Side-chain changes in a minibinder against AP complex subunit sigma

The target was AP complex subunit sigma from Alveolata, possibly a single domain of the protein.

Target sequence: MIKAVIVVNNHGRPRLLRFYDGTPHEKQQHILRRTYQVVSQRPDDKSCCFAEDKELFGPGTKIVYRHFATLYFIFITDELESELGVLDLIQVFVQVLDSCFENVCELDLIYHFDKANFILDEIIVGGLVIETNVDNILQSISSVKKLVDSEASLFAAA

Starting binder, 73 residues: SLPTLEELKQREKEFKELYKEKLKENPGTSEEIKEIVEHQIKTLERFFKEGASREFLENALTQWTIFVEFDIQ

The site on the target had a largely hydrophobic patch, I110, Y111 and F113, bordered by acidic D114. It continued across a loop and strand carrying R13, P14, R15 and L17 to a helix bearing H25, Q29, L32 and R33. The binder covered it mainly with helix 3, supported by helix 2. All structures and binding effects described here, however plausible, were computed rather than measured.

Step 1. E50F and F56I both concerned the F155 side of the target: binder E50, in helix 2, had touched that residue, while F56, in helix 3, had lain against target F113, D114 and F155. Through E50→F/F56→I, predicted affinity fell, and the starting design remained the running best. Neither new side chain kept a steady contact, and binder R46 lost its salt bridge to target D114. Removing the ring at 56 was a plausible cause, though neither mutation was tested alone.

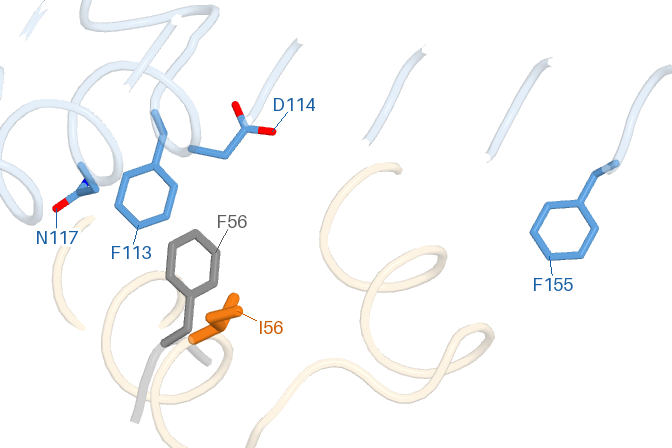
F56→I near target F113, D114 and F155, with the old side chain gray, the new one orange and target residues blue. In every panel, a dashed line is a polar contact in that particular model; some don't hold up in repeat predictions, and the text doesn't count them.

Step 2. I66→A shortened a helix 3 residue that had pressed against target P14, H25 and Q29. With this mutation, the modelled complex seemed far more tightly bound, and it became the running best. Alanine touched only P14, but binder N59, T62 and Q63 gained contacts with target R18, L17 and N117, respectively, even as helix 2 lost some. The branched isoleucine had probably kept helix 3 from settling against the strand.

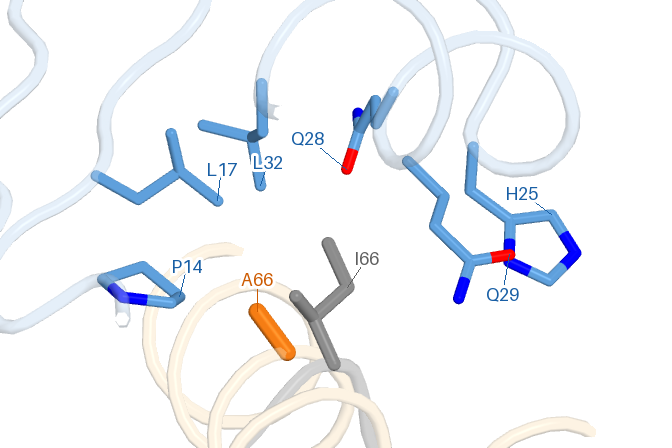
I66→A beside target P14, H25 and Q29.

Step 3. E21→R/F56→Y reversed a helix 1 charge with no steady target contact and added a hydroxyl to the ring touching target F113 and F155. Once the binder took on this pair, its predicted engagement was enhanced, and both were carried forward. Y56 stayed against F113 and hydrogen-bonded to target D114. That bond may have helped, but its effect could not be separated from the charge change.

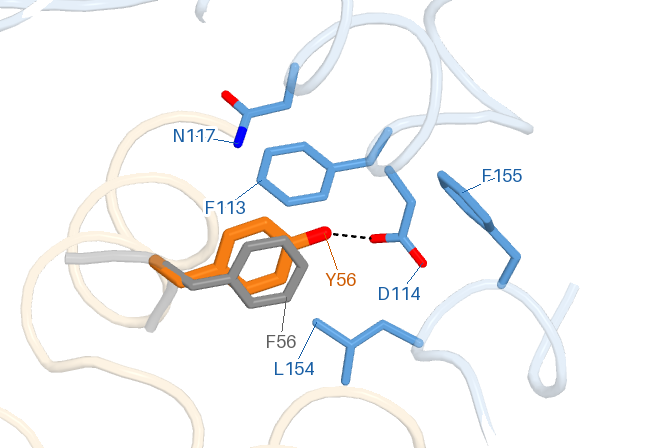
F56→Y beside target F113, D114 and F155.

Step 4. R46→D/Y56→W/A66→I changed a helix 2 arginine now without a steady partner, the tyrosine bonded to target D114, and the alanine on target P14. In this variant, computed binding was far weaker than in the running best, which stood. W56 lay against target F113, D114 and N117 without the hydrogen bond, and I66 met target P14 and L32. Given step 2, renewed bulk at 66 was the leading suspect.

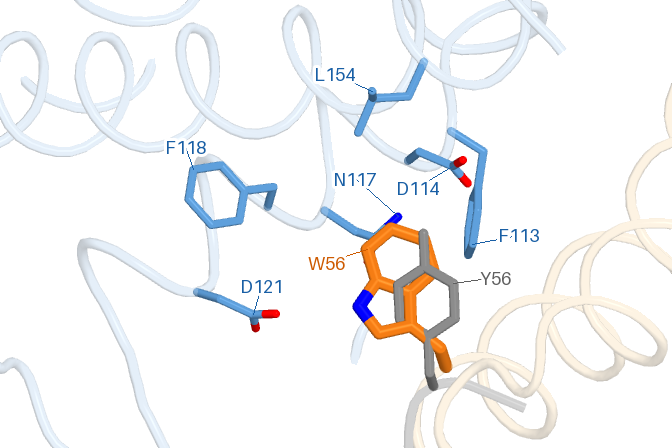
Y56→W among target F113, D114 and N117.

Step 5. D71→N neutralized a helix 3 aspartate that had touched target R13 and formed a salt bridge with target R15. Through this change alone, predicted affinity fell sharply, and it was dropped. The binder could no longer be placed reliably on the target. Since asparagine is nearly the same size as aspartate, the negative charge beside those arginines was probably what mattered.

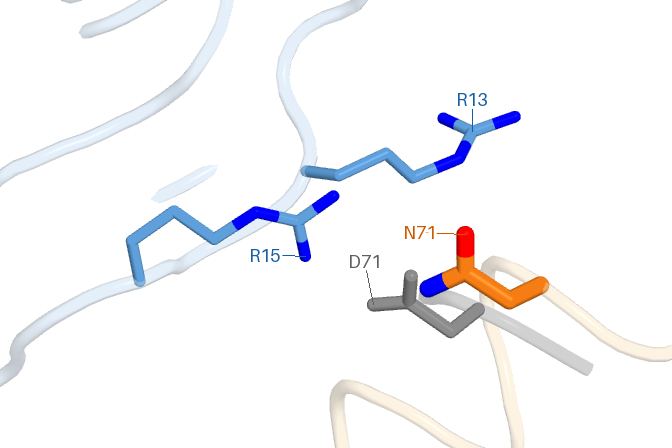
D71→N beside target R13 and R15.

Step 6. N26→H/Y56→F/T62→N altered a loop residue with no steady partner, removed the hydroxyl bonded to target D114, and replaced a helix 3 threonine resting on target L17 and F19. With these mutations, the modelled complex seemed more tightly bound and became the running best. F56 contacted target F113, D114 and F118, N62 met target H25 and Q28, and binder Q63 gained a hydrogen bond to the target's L17 backbone. An amide at 62 may have suited its polar neighbours, but the credit could not be divided.

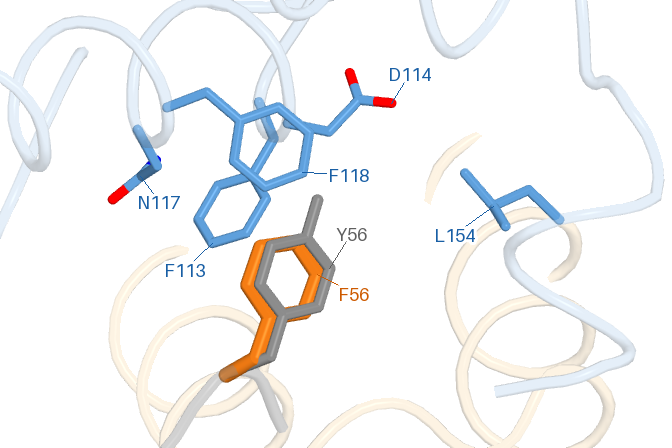
Y56→F beside target F113, D114 and F118.

Step 7. N59→F put a ring in place of a helix 3 amide lying against target R18. When the binder took it on, predicted engagement was impaired, so N59 stayed. Phenylalanine also touched R18, and the contacts did not explain the loss. A small polar group may simply have fitted better beside the arginine.

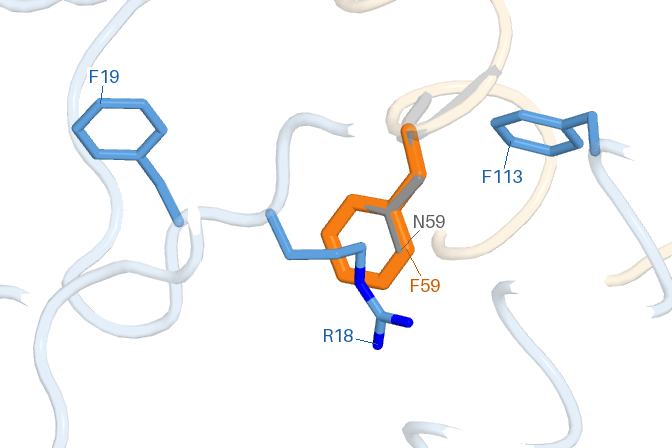
N59→F near target R18 and F19.

Step 8. K42→E/E45→D/W64→Y changed two helix 2 residues lacking steady target contacts and the helix 3 tryptophan on target F113. In this variant, predicted binding was about as strong as in the running best, which was retained. Y64 still met F113, suggesting that a smaller ring sufficed. Binder R46 regained its salt bridge to target D114 without evident net benefit.

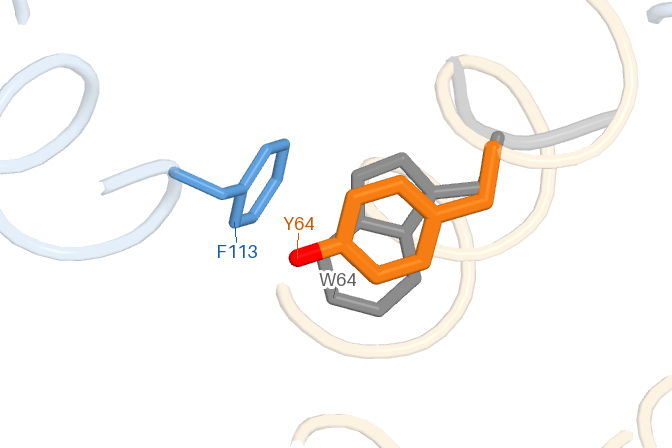
W64→Y beside target F113.

Step 9. F47→Y/Q63→F changed a helix 2 ring on target F113 and a central helix 3 glutamine. The glutamine had hydrogen-bonded to the target backbone at R15 and L17 while touching L16, L17 and F113. Through these changes, predicted affinity held roughly steady, and neither was kept. Y47 hydrogen-bonded to target D114, and F63 covered target P14, R15, L16 and F113. These gains may have offset the lost backbone bonds.

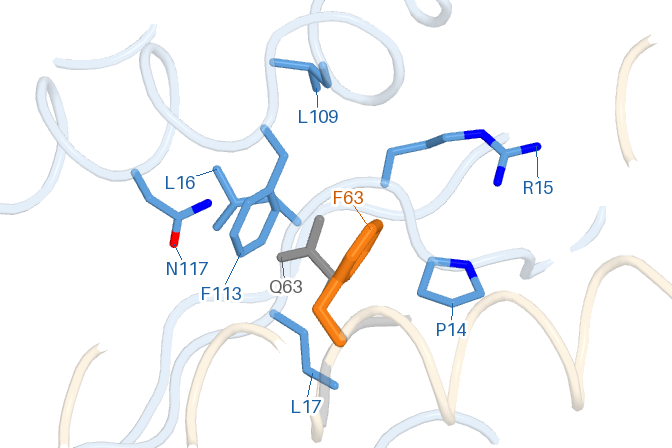
Q63→F among target P14, R15, L16 and F113.

Step 10. Q63→Y alone replaced the same backbone-bonding glutamine. With it, the modelled complex seemed about as tightly bound, and Q63 remained. Tyrosine hydrogen-bonded to the target backbone at P14 and R15 and also lay against L17 and F113. Its hydroxyl and ring apparently reproduced glutamine's combination of polar bonding and packing.

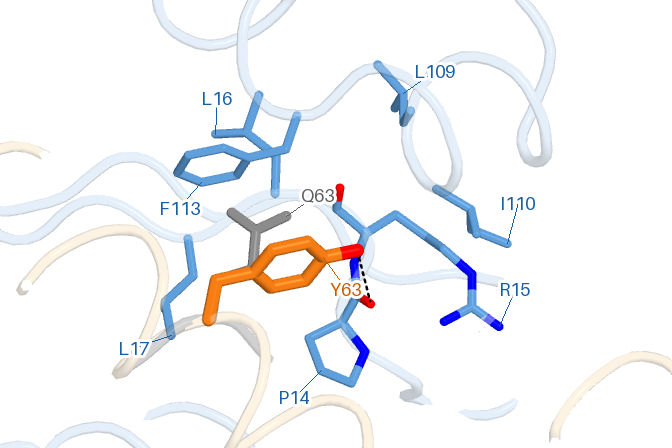
Q63→Y among target P14, R15, L17 and F113.

Step 11. R11→A/I36→M/Q63→R changed a helix 1 arginine on target H25, a helix 2 isoleucine on target I110 and Y111, and the glutamine on the target strand. Once the binder took these on, predicted engagement was severely impaired, and they were discarded. No dependable bound arrangement emerged. A positive charge at 63 near target R13 and R15 might have been repelled, although either other mutation could have contributed.

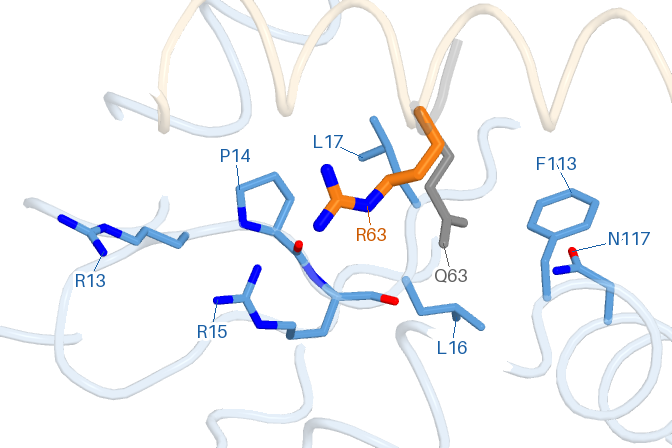
Q63→R, overlaid on the earlier design's pose, near target R13, R15 and F113.

Step 12. F70→D/D71→F swapped two helix 3 neighbours: the ring against target P14, Q29, L32 and R33, and the acid paired with target R15. In this variant, computed binding was far weaker than in the running best, which stood. The binder's position became uncertain. Its composition was unchanged, so the ring, the charge or both probably needed their exact locations.

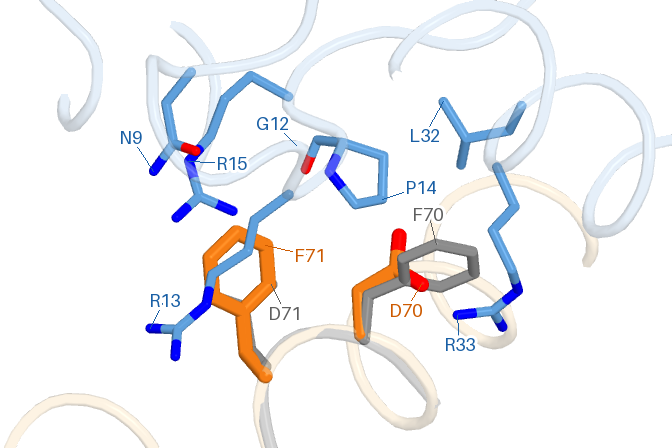
F70→D/D71→F, overlaid on the earlier design's pose, near target R13, P14, R15 and L32.

Step 13. F70→K replaced only that ring, which had spanned target P14 and L32. Through this mutation, predicted affinity fell steeply, and F70 stayed. There was no trustworthy placement from which to read contacts. Lysine, like aspartate before it, probably could not replace a broad nonpolar face, and target R13 and R33 may also have repelled it.

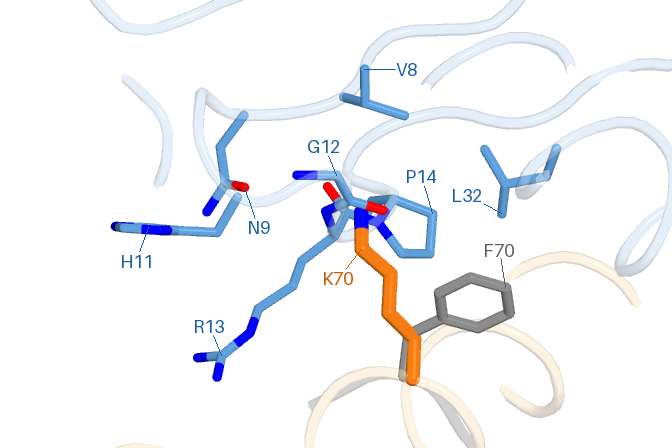
F70→K, overlaid on the earlier design's pose, near target R13, P14 and L32.

Step 14. I36→V/Q63→W trimmed the residue on target I110 and Y111 and enlarged the one bonded to the target strand. With this pair, the modelled complex seemed more loosely bound, and neither was kept. V36 retained both partners, but binder H39 lost Y111. W63 spread over target P14 through L17 and F113 without backbone hydrogen bonds. Tryptophan may have exceeded the room available to smaller rings, or valine may have packed less fully.

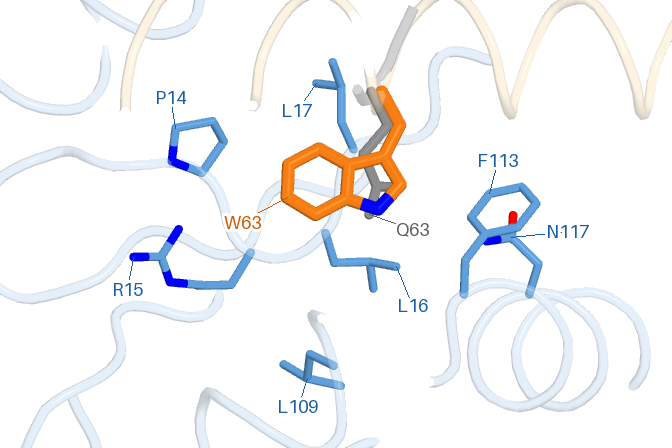
Q63→W among target P14, R15, L16, L17 and F113.

Step 15. T29→V/I33→T/W64→Y changed loop and helix 2 residues without steady target contacts, along with the tryptophan on target F113. When the binder took these on, predicted engagement was essentially preserved, and the running best stood. As in step 8, Y64 met F113 and binder R46 paired with target D114, again suggesting that either ring could serve.

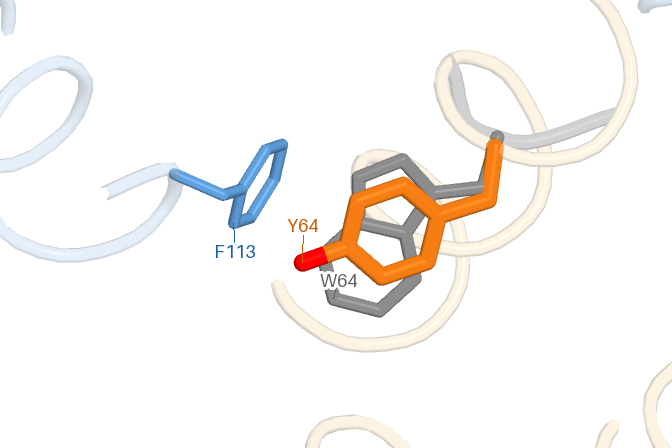
W64→Y next to target F113.

Step 16. A60→E/N62→Q/F67→L changed helix 3 residues that had touched the target at F113, at H25 and Q28, and at I110, respectively. In this variant, predicted binding was far weaker than in the running best, and it was set aside. The complex could not be modelled with confidence. Forcing a larger, charged side chain against F113 was a plausible cause, but no mutation was isolated.

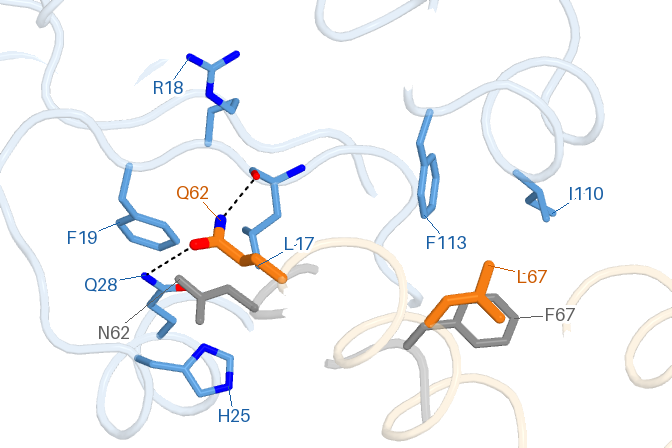
N62→Q/F67→L, overlaid on the earlier design's pose, near target H25, Q28 and I110.

Step 17. E69→R reversed the charge of a helix 3 residue touching target Q29. Through this change, predicted affinity held about steady, and E69 was retained. Arginine hydrogen-bonded to Q29, whose neutral amide could presumably accommodate either charge.

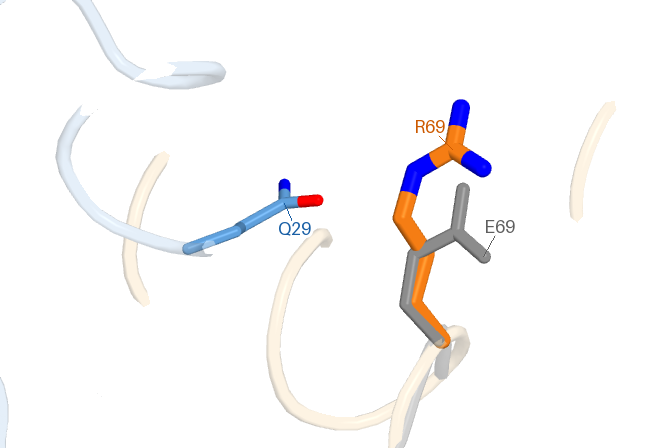
E69→R beside target Q29.

The best design overall came from step 6. It carried E21→R/N26→H/T62→N/I66→A, with position 56 back at phenylalanine. Its interface was confidently modelled, and it was predicted to bind far better than the start.

Final sequence: SLPTLEELKQREKEFKELYKRKLKEHPGTSEEIKEIVEHQIKTLERFFKEGASREFLENALNQWTAFVEFDIQ

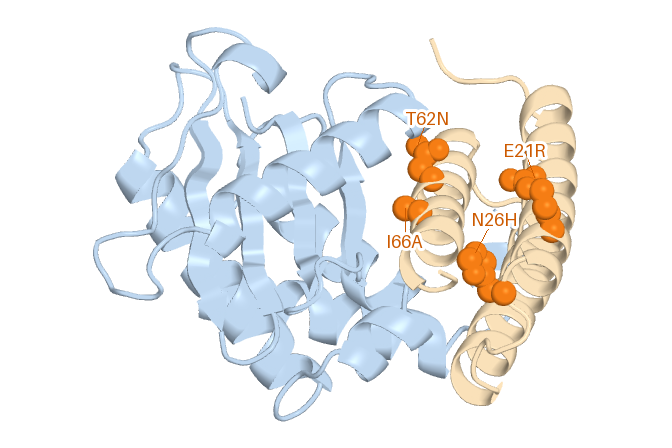
The whole final complex, with the target pale blue, the binder pale orange and side chains differing from the start as orange spheres.

The predictions favored an interface carried by binder helix 3. The clearest preferences, each isolated by a single mutation, were a small residue at 66, a nonpolar ring at 70 against target P14 and L32, and a negative charge at 71 beside target R13 and R15. Around target F113, the best design placed aromatic side chains at 47, 56 and 64 and alanine at 60, while binder I36 and F67 covered target I110, although these positions were changed only in combinations. Asparagine suited 59 and possibly 62. Position 63 accepted glutamine or tyrosine, both bonding to the target backbone, as well as phenylalanine alongside F47→Y, and 69 accepted either charge. The predictions disfavored bulk at 66, charge at 70, loss of the acid at 71 and phenylalanine at 59. Less certainly, they argued against isoleucine at 56, glutamate at 60, and arginine or tryptophan at 63.